# Mutating a nanobody against a Microviridae nonstructural protein

The target is a nonstructural protein from unclassified Microviridae.

Target sequence: MFGTKVKHQADLEVFTIFDTKTGSYEIPTLAINHLDLQRQLINMFKNPEQRNNKFLVNAEDYQVFRIATYDRKTGKLEASSMEHICNMHDLRVIAQPSGLVPEAQKTENVTYMTQQ

Starting nanobody, numbered sequentially along the chain: EVQLLESGGGLVQAGDSLRLSCAASGRTSSIYYMGWFRQAPGKEREFVAAILWSLDYGYYADSVKGRFTISRDNAKNTVYLQMNSLKPEDTAIYYCAADLPGRKSRPSRASSYNYWGQGTQVTVSS

Predicted structure:
């Protein structure tokens, strides 16, 4: 028997993207859950028309957090503790495996203790 | 707190395969990466492989790419390292590591990892 919840909830989750260079947060985005959001971002990164999107080009600077839930039946927004979901650079790697990123080996070759 | 228990090391011949396991217990729901590092005598610890847990995506050092496969069993909170086509230069103590959600975490950066296992010896003779 699975430990996962099989019931699809009507509620949406609210996410934001933190820009580590400016110290500010982007306009929040709604998704069904964190996996849905991550898949949407990966799909956006695979779109050639998005090659200049700042979240792709500067992925090292961005982090994704969940900050609230939203119930579409009641209109109720409930803030939650800020939960780290993913670092944007990981989604870039997944979207652009070795053939698209000239520095696919860079996680071990060019990654030093620099802060992003 | 997270505890890591490694198993599967041993003595094998060049060309053989081994599978390492690392079971995580404790507050494992917050793990972001799980990975493997290795250290040969007199050398610095080096990155081998890591998995981004939520998306089941593996990262590999160039020296093992194509020979090693990292995988997970989410129900058992366990990561595996399948090591094929082993070479004498793969001889080392292999350490399991886990990274809690970190804002500046990187899969190949040892300093990102908060928890470490005790290590399991892998020896590959020619």
């Amino acid at each position: 028997m699975f430990g996962t919840k099989v019931k699809h909830q009507a509620d949406l989750e609210v996410f934001t993207i933190f820009d580590t260079k400016t110290g500010s947060y982007e306009i929040p985005t709604l998704a069904i859950n964190h996996l849905d959001l991550q898949r949407q971002l990966i799909n956006m990164f695979k779109n050639p028309e998005q090659r200049n999107n700042k979240f792709l080009v500067n992925a090292e600077d961005y982090q994704v957090f969940r900050i609230a839930t939203y119930d579409r039946k009641t209109g109720k927004l409930e803030a939650s503790s800020m939960e780290h979901i993913c670092n944007m650079h990981d989604l870039r790697v997944i979207a652009q495996p070795s053939g698209l990123v000239p520095e696919a080996q860079k996680t071990e070759n060019v990654t030093y203790m620099t802060q992003q | 707190e997270v505890q890591l228990l490694e198993s599967g090391g041993g003595l094998v011949q060049a060309g053989d395969s081994l599978r390492l396991s690392c079971a995580a217990s404790g507050r494992t729901s917050s793990i972001y990466y799980m990975g493997w590092f290795r250290q040969a005598p007199g050398k610095e610890r080096e990155f081998v492989a890591a998995i981004l847990w939520s998306l089941d995506y593996g990262y590999y050092a160039d020296s093992v790419k194509g020979r090693f496969t990292i995988s997970r069993d989410n129900a058992k909170n366990t990561v595996y390292l399948q090591m094929n086509s082993l070479k004498p230069e793969d001889t080392a103590i292999y350490y399991c590591a886990a990274d809690l959600p970190g804002r500046k975490s990187r899969p190949s950066r040892a300093s990102s990892y908060n928890y470490w296992g005790q290590g399991t010896q892998v020896t590959v003779s020619s």

All structures and changes in binding here are computed predictions, unconfirmed by measurement.

## Design 1: Y57I/P101T

Is Y57I/P101T a favourable change for predicted binding?

Result: No, unfavourable. In the starting binder, Tyr57 rests against target Val93 and Ile94, and Pro101 against target His84. The variant cannot be placed reliably, so its contacts are unknown. The start remains the working design.

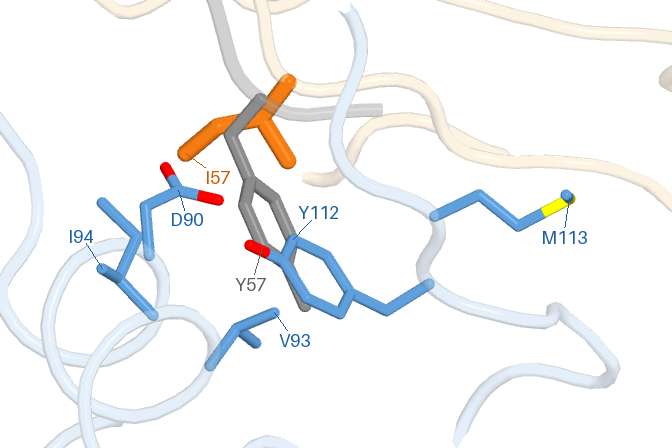
Y57I near target Asp90, Val93 and Ile94, with the old side chain gray, the new one orange and target residues blue. Each close-up shows one of several predicted models, with close polar atoms joined by dashes; the text goes by what most predictions agree on, which may be fewer bonds.

## Design 2: S54G

Is S54G neutral as far as modelled binding goes?

Result: Yes, roughly neutral. Binder Ser54 only grazes target Leu35 and Gln38. Glycine still brushes Leu35 in a shifted pose, so little appears to be lost. Serine stays.

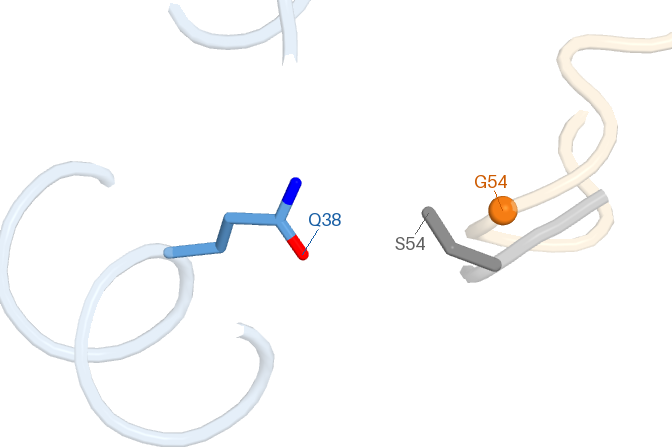
S54G beside target Gln38.

## Design 3: Y32Q/R106T

Could Y32Q/R106T cost the binder some of its predicted grip?

Result: Yes, a great deal, and the pair is dropped. Binder Tyr32 lies against target His84, Cys86 and Asn87, hydrogen bonding to Asp90 and the Asn87 backbone. Binder Arg106 hydrogen bonds to target His89. The smaller replacements may not reach these partners, though no dependable pose emerges.

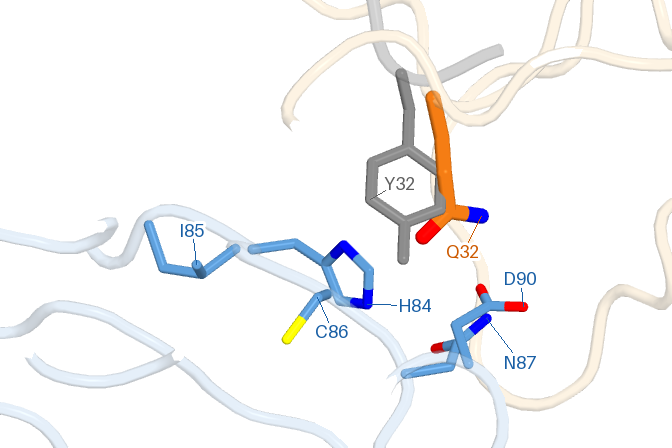
Y32Q among target His84, Cys86, Asn87 and Asp90.

## Design 4: W53L

Should we expect W53L to boost binding?

Result: Yes, a boost is predicted. Binder Trp53 has no consistent target contact, whereas leucine meets target Phe2 and Gly3. The pose shifts, and binder framework residues Asn77 and Val79 also meet Phe2. The smaller hydrophobic side chain may make room for that aromatic ring. This becomes the working design.

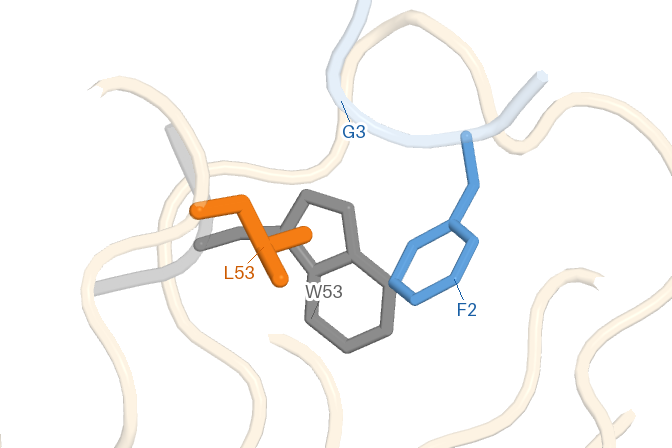
W53L beside target Phe2 and Gly3.

## Design 5: S54F

Is the nanobody predicted to bind better with S54F?

Result: No, far worse, so serine stays. Binder Ser54 skims target Leu35, Gln38 and Ile85, while the variant finds no reliable placement. Since glycine is tolerated in the starting design, a plausible problem is too little space for a ring.

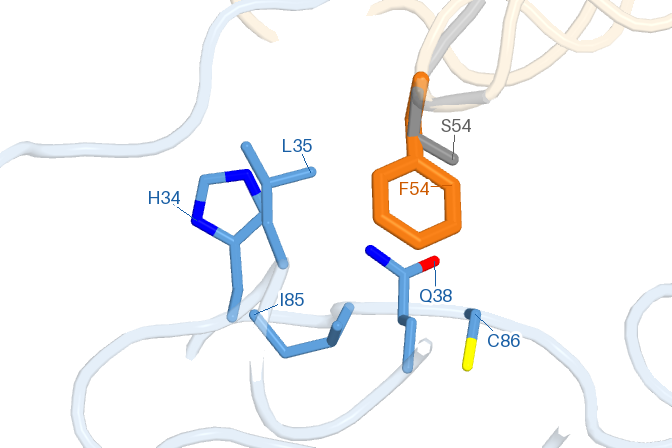
S54F laid onto the earlier design's pose, near target Leu35, Gln38 and Ile85.

## Design 6: Y32W/P101H

With Y32W/P101H, would the modelled binder hold on more firmly?

Result: No, much less firmly, and neither mutation is kept. Binder Tyr32 and Pro101 both lean on target His84. Larger rings could crowd that spot, and tryptophan lacks tyrosine's hydrogen-bonding hydroxyl, but there is no trustworthy pose to check this against.

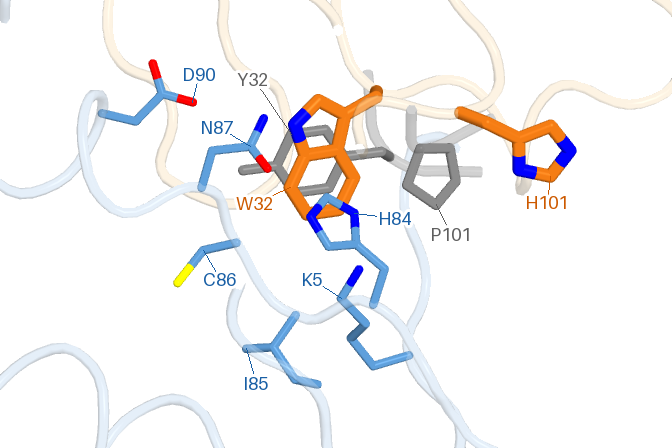
Y32W/P101H around target His84, Asn87 and Asp90.

## Design 7: R103P/S105P

Do the predictions count R103P/S105P as favourable?

Result: No, unfavourable, and the pair is discarded. Binder residue 103 grazes target Gln63 either way. Binder Pro105 keeps serine's backbone hydrogen bond to target His89 and adds contact with Asn87. These contacts do not explain the decline.

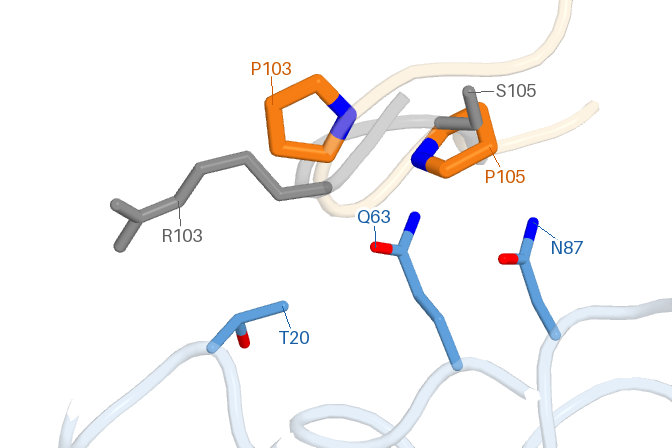
R103P/S105P near target Thr20, Gln63 and Asn87.

## Design 8: L55I/S108Y

Is L55I/S108Y neutral for computed binding?

Result: No, it's beneficial. Binder Leu55 touches target Gln38 and Ile94, while isoleucine keeps only Gln38. In the shifted pose, binder Ser54 gains hydrogen bonds to target Gln38, and binder Arg72 reaches target Phe2. Binder residue 108 has no consistent contact before or after. Isoleucine's different branching may reseat its loop, though this pair cannot separate the credit. Both mutations join the working design.

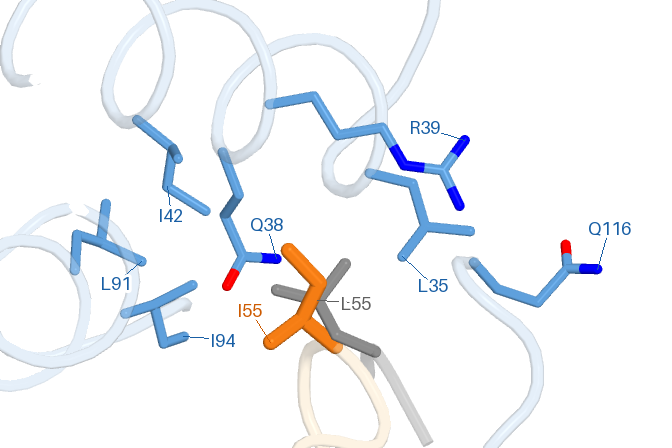
L55I near target Leu35, Gln38 and Ile94.

## Design 9: Y32K/S105Y

Could Y32K/S105Y loosen the modelled grip?

Result: Yes, severely, and both are rejected. Lysine lacks the ring that binder Tyr32 lays along target His84, Cys86 and Asn87. Binder Ser105 bonds to target His89 through its backbone, so added bulk offers no obvious gain. The new contacts are too uncertain to describe.

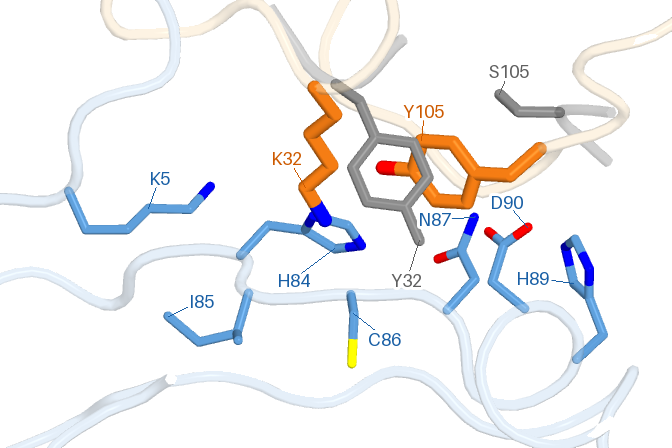
Y32K/S105Y laid onto the earlier design's pose, near target His84, Asn87, His89 and Asp90.

## Design 10: R103W/Y108F

Should we expect a boost from R103W/Y108F?

Result: No, expect a steep decline. Replacing binder Arg103 removes a positive charge near target Lys21, but also a hydrogen bond to target Thr20. Tryptophan rests against Thr20 and Gln63, and binder Phe108 finds target Asn109, Tyr112 and Met113. As the pose shifts, binder Thr28 and Arg72 lose target Phe2, and Thr28 loses its backbone bond to target Gly3. These losses may outweigh the new packing. Neither mutation is kept.

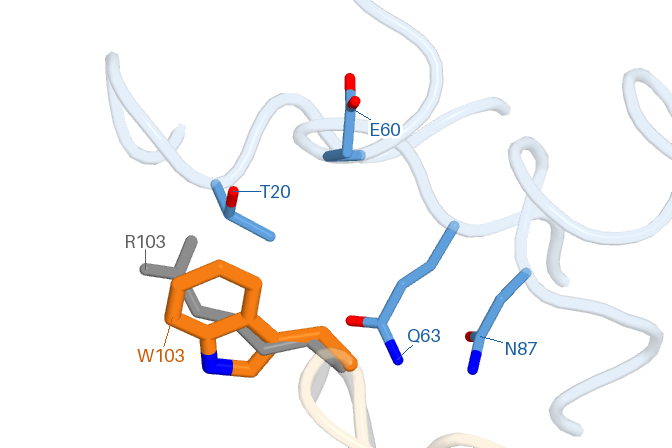
R103W near target Thr20 and Gln63, with the old binder laid onto the new pose.

## Design 11: S54T/S105P

Does predicted binding improve with S54T/S105P?

Result: No, it is far worse, and the working design stands. Binder Ser54 now hydrogen bonds to target His34 and Gln38, and binder Ser105 to target His89. Threonine's extra methyl or proline's rigidity could disturb this geometry, but the variant gives no dependable structure.

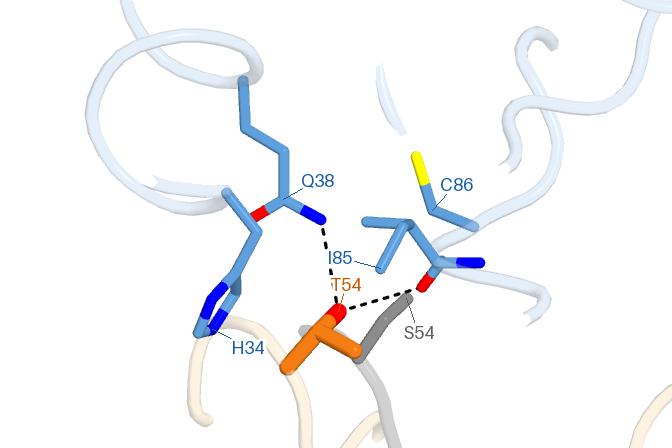
S54T near target His34, Gln38 and Ile85.

## Design 12: S105D/P107A

Would S105D/P107A give a firmer predicted hold?

Result: Yes, firmer, and both mutations enter the working design. Binder Asp105 keeps the backbone hydrogen bond to target His89, while binder Ala107 gives up proline's faint contact with target Asp90. The pose shifts, separating binder Thr28 and Arg72 from target Phe2, and binder Asn74 from target Thr4. The contacts leave the gain unexplained.

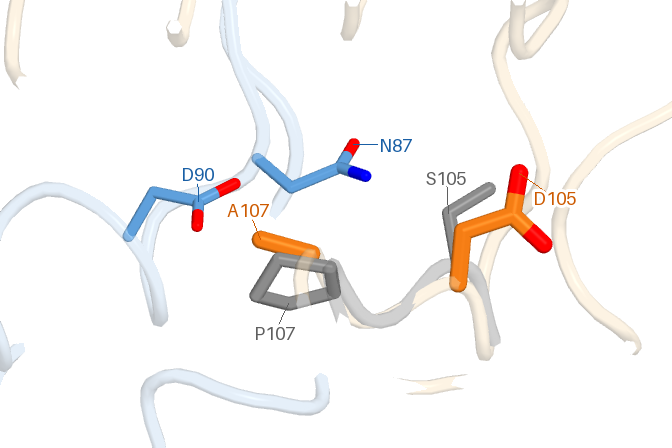
S105D/P107A near target Asn87 and Asp90.

## Design 13: S54N/I55N

Is S54N/I55N favourable for modelled binding?

Result: No, strongly unfavourable, so it is set aside. Binder Ser54 hydrogen bonds to target His34 and Gln38, and binder Ile55 sits against Gln38. The asparagines enlarge one side chain and make the other polar. Either could spoil the fit, though the variant's placement is unresolved.

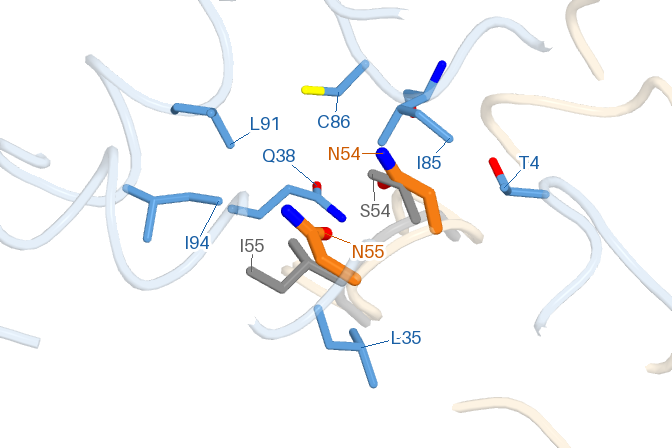
S54N/I55N laid onto the earlier design's pose, near target Leu35, Gln38 and Ile94.

## Design 14: S54N/P101Y

Is S54N/P101Y predicted to be neutral?

Result: No, it's highly detrimental. Binder Asn54 hydrogen bonds to target Gln38 and the Ile85 backbone, but loses serine's backbone bonds to His34 and Gln38. Binder Tyr101 trades proline's packing against target His84 for a backbone hydrogen bond.

The shifted pose adds contacts, including a salt bridge from binder Arg106 to target Glu60, while binder Arg103 and Asp105 lose their links to target Thr20 and His89. The new interactions apparently do not compensate, and the pair is dropped.

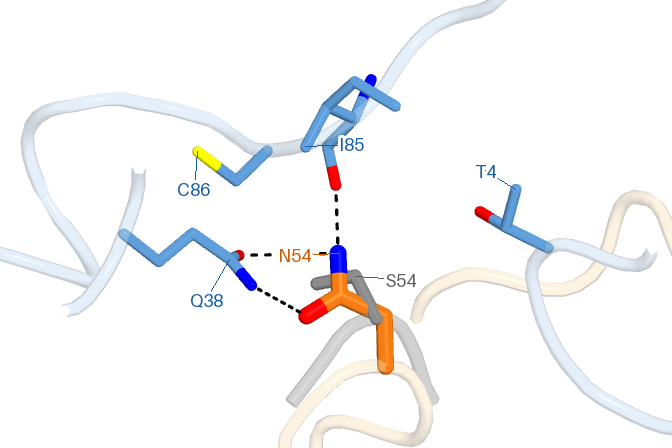
S54N near target Gln38 and Ile85.

## Design 15: Y57P/P101L

Could Y57P/P101L weaken the computed grip?

Result: Yes, greatly, and neither is carried forward. Binder Tyr57 covers target Ile94, and binder Pro101 meets target His84. Adding one proline and removing another could reshape both loops, although no reliable pose shows this.

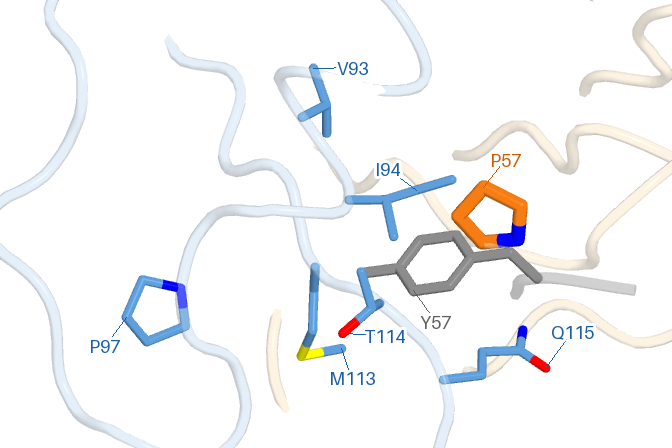
Y57P near target Val93, Ile94 and Pro97.

## Design 16: Y57L/Y59A

Should we expect Y57L/Y59A to strengthen binding?

Result: No, expect a large drop. Binder Leu57 still reaches target Ile94, but binder Ala59 loses tyrosine's hydrogen bond to target Asp90 and its contact with Val93. Both new side chains meet target Tyr112 as the pose shifts, and binder Ser54 loses its bonds to target His34 and Gln38. New contacts near the target's C-terminus seem a poor exchange. Both tyrosines stay.

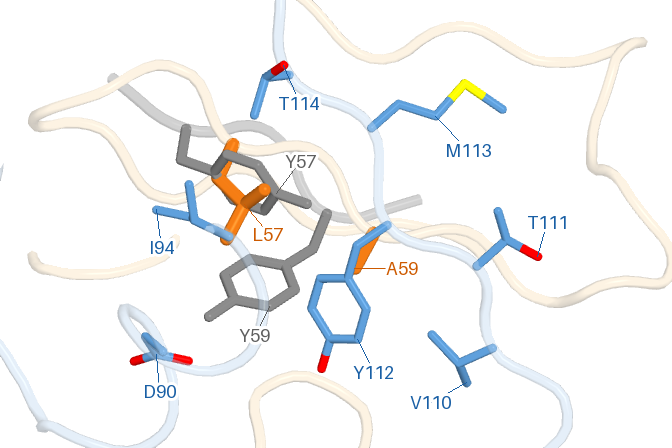
Y57L/Y59A near target Asp90, Ile94 and Tyr112.

## Design 17: I55L

Does the modelled nanobody bind better with I55L?

Result: No, worse, so isoleucine stays. Binder Leu55 keeps target Gln38 and regains Ile94, but the pose shifts and binder Ser54 loses its hydrogen bonds to target His34 and Gln38. This mirrors Design 8 with position 55 isolated, suggesting that isoleucine helps by positioning its neighbour.

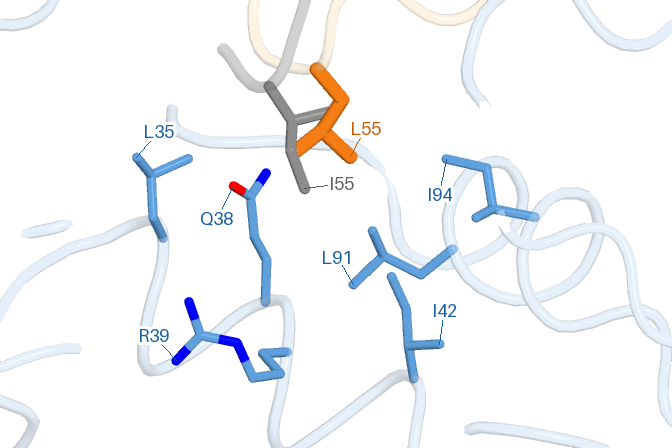
I55L near target Leu35, Gln38 and Ile94.

## What this target wants from a binder

The best design carries W53L/L55I/S105D/P107A/S108Y. It is predicted to bind far better than the start, with a confidently modelled interface.

Its sequence: EVQLLESGGGLVQAGDSLRLSCAASGRTSSIYYMGWFRQAPGKEREFVAAILLSIDYGYYADSVKGRFTISRDNAKNTVYLQMNSLKPEDTAIYYCAADLPGRKDRAYRASSYNYWGQGTQVTVSS

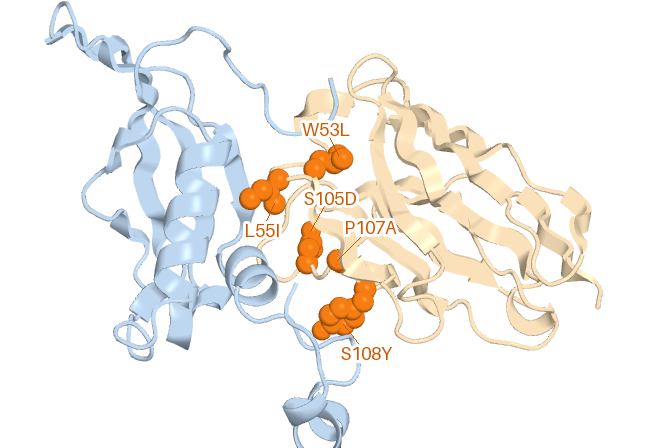
The whole final complex, with the target pale blue, the binder pale orange and side chains that differ from the start as orange spheres.

The predictions favour tyrosines around target Asp90, where they can offer both a ring and a hydroxyl. Binder Tyr32, Tyr33 and Tyr59 all hydrogen bond to it, while binder Tyr57 covers target Ile94. Nearby, binder Pro101 meets target His84, and binder Arg106 and the Asp105 backbone bond to target His89. Every design replacing binder Tyr32, Tyr57, Tyr59, Pro101, Arg103 or Arg106 fares worse, though always with two mutations at once.

They also favour leucine over tryptophan at binder position 53, where it joins Ala24, Ile31, Met34, Asn77 and Val79 in a largely hydrophobic cradle for target Phe2. Beside target Gln38, the preference is for a small, hydrogen-bonding Ser54 followed by a branched Ile55. Binder Asp105 and Ala107 are supported only as a pair. Binder Tyr108 touches target Leu100 in the final model, but its own contribution is untested.

The predictions argue against anything larger than serine at binder position 54, and against new prolines in the contacting loops, though those appear only in paired mutations. They also warn against gaining contacts at the expense of established hydrogen bonds.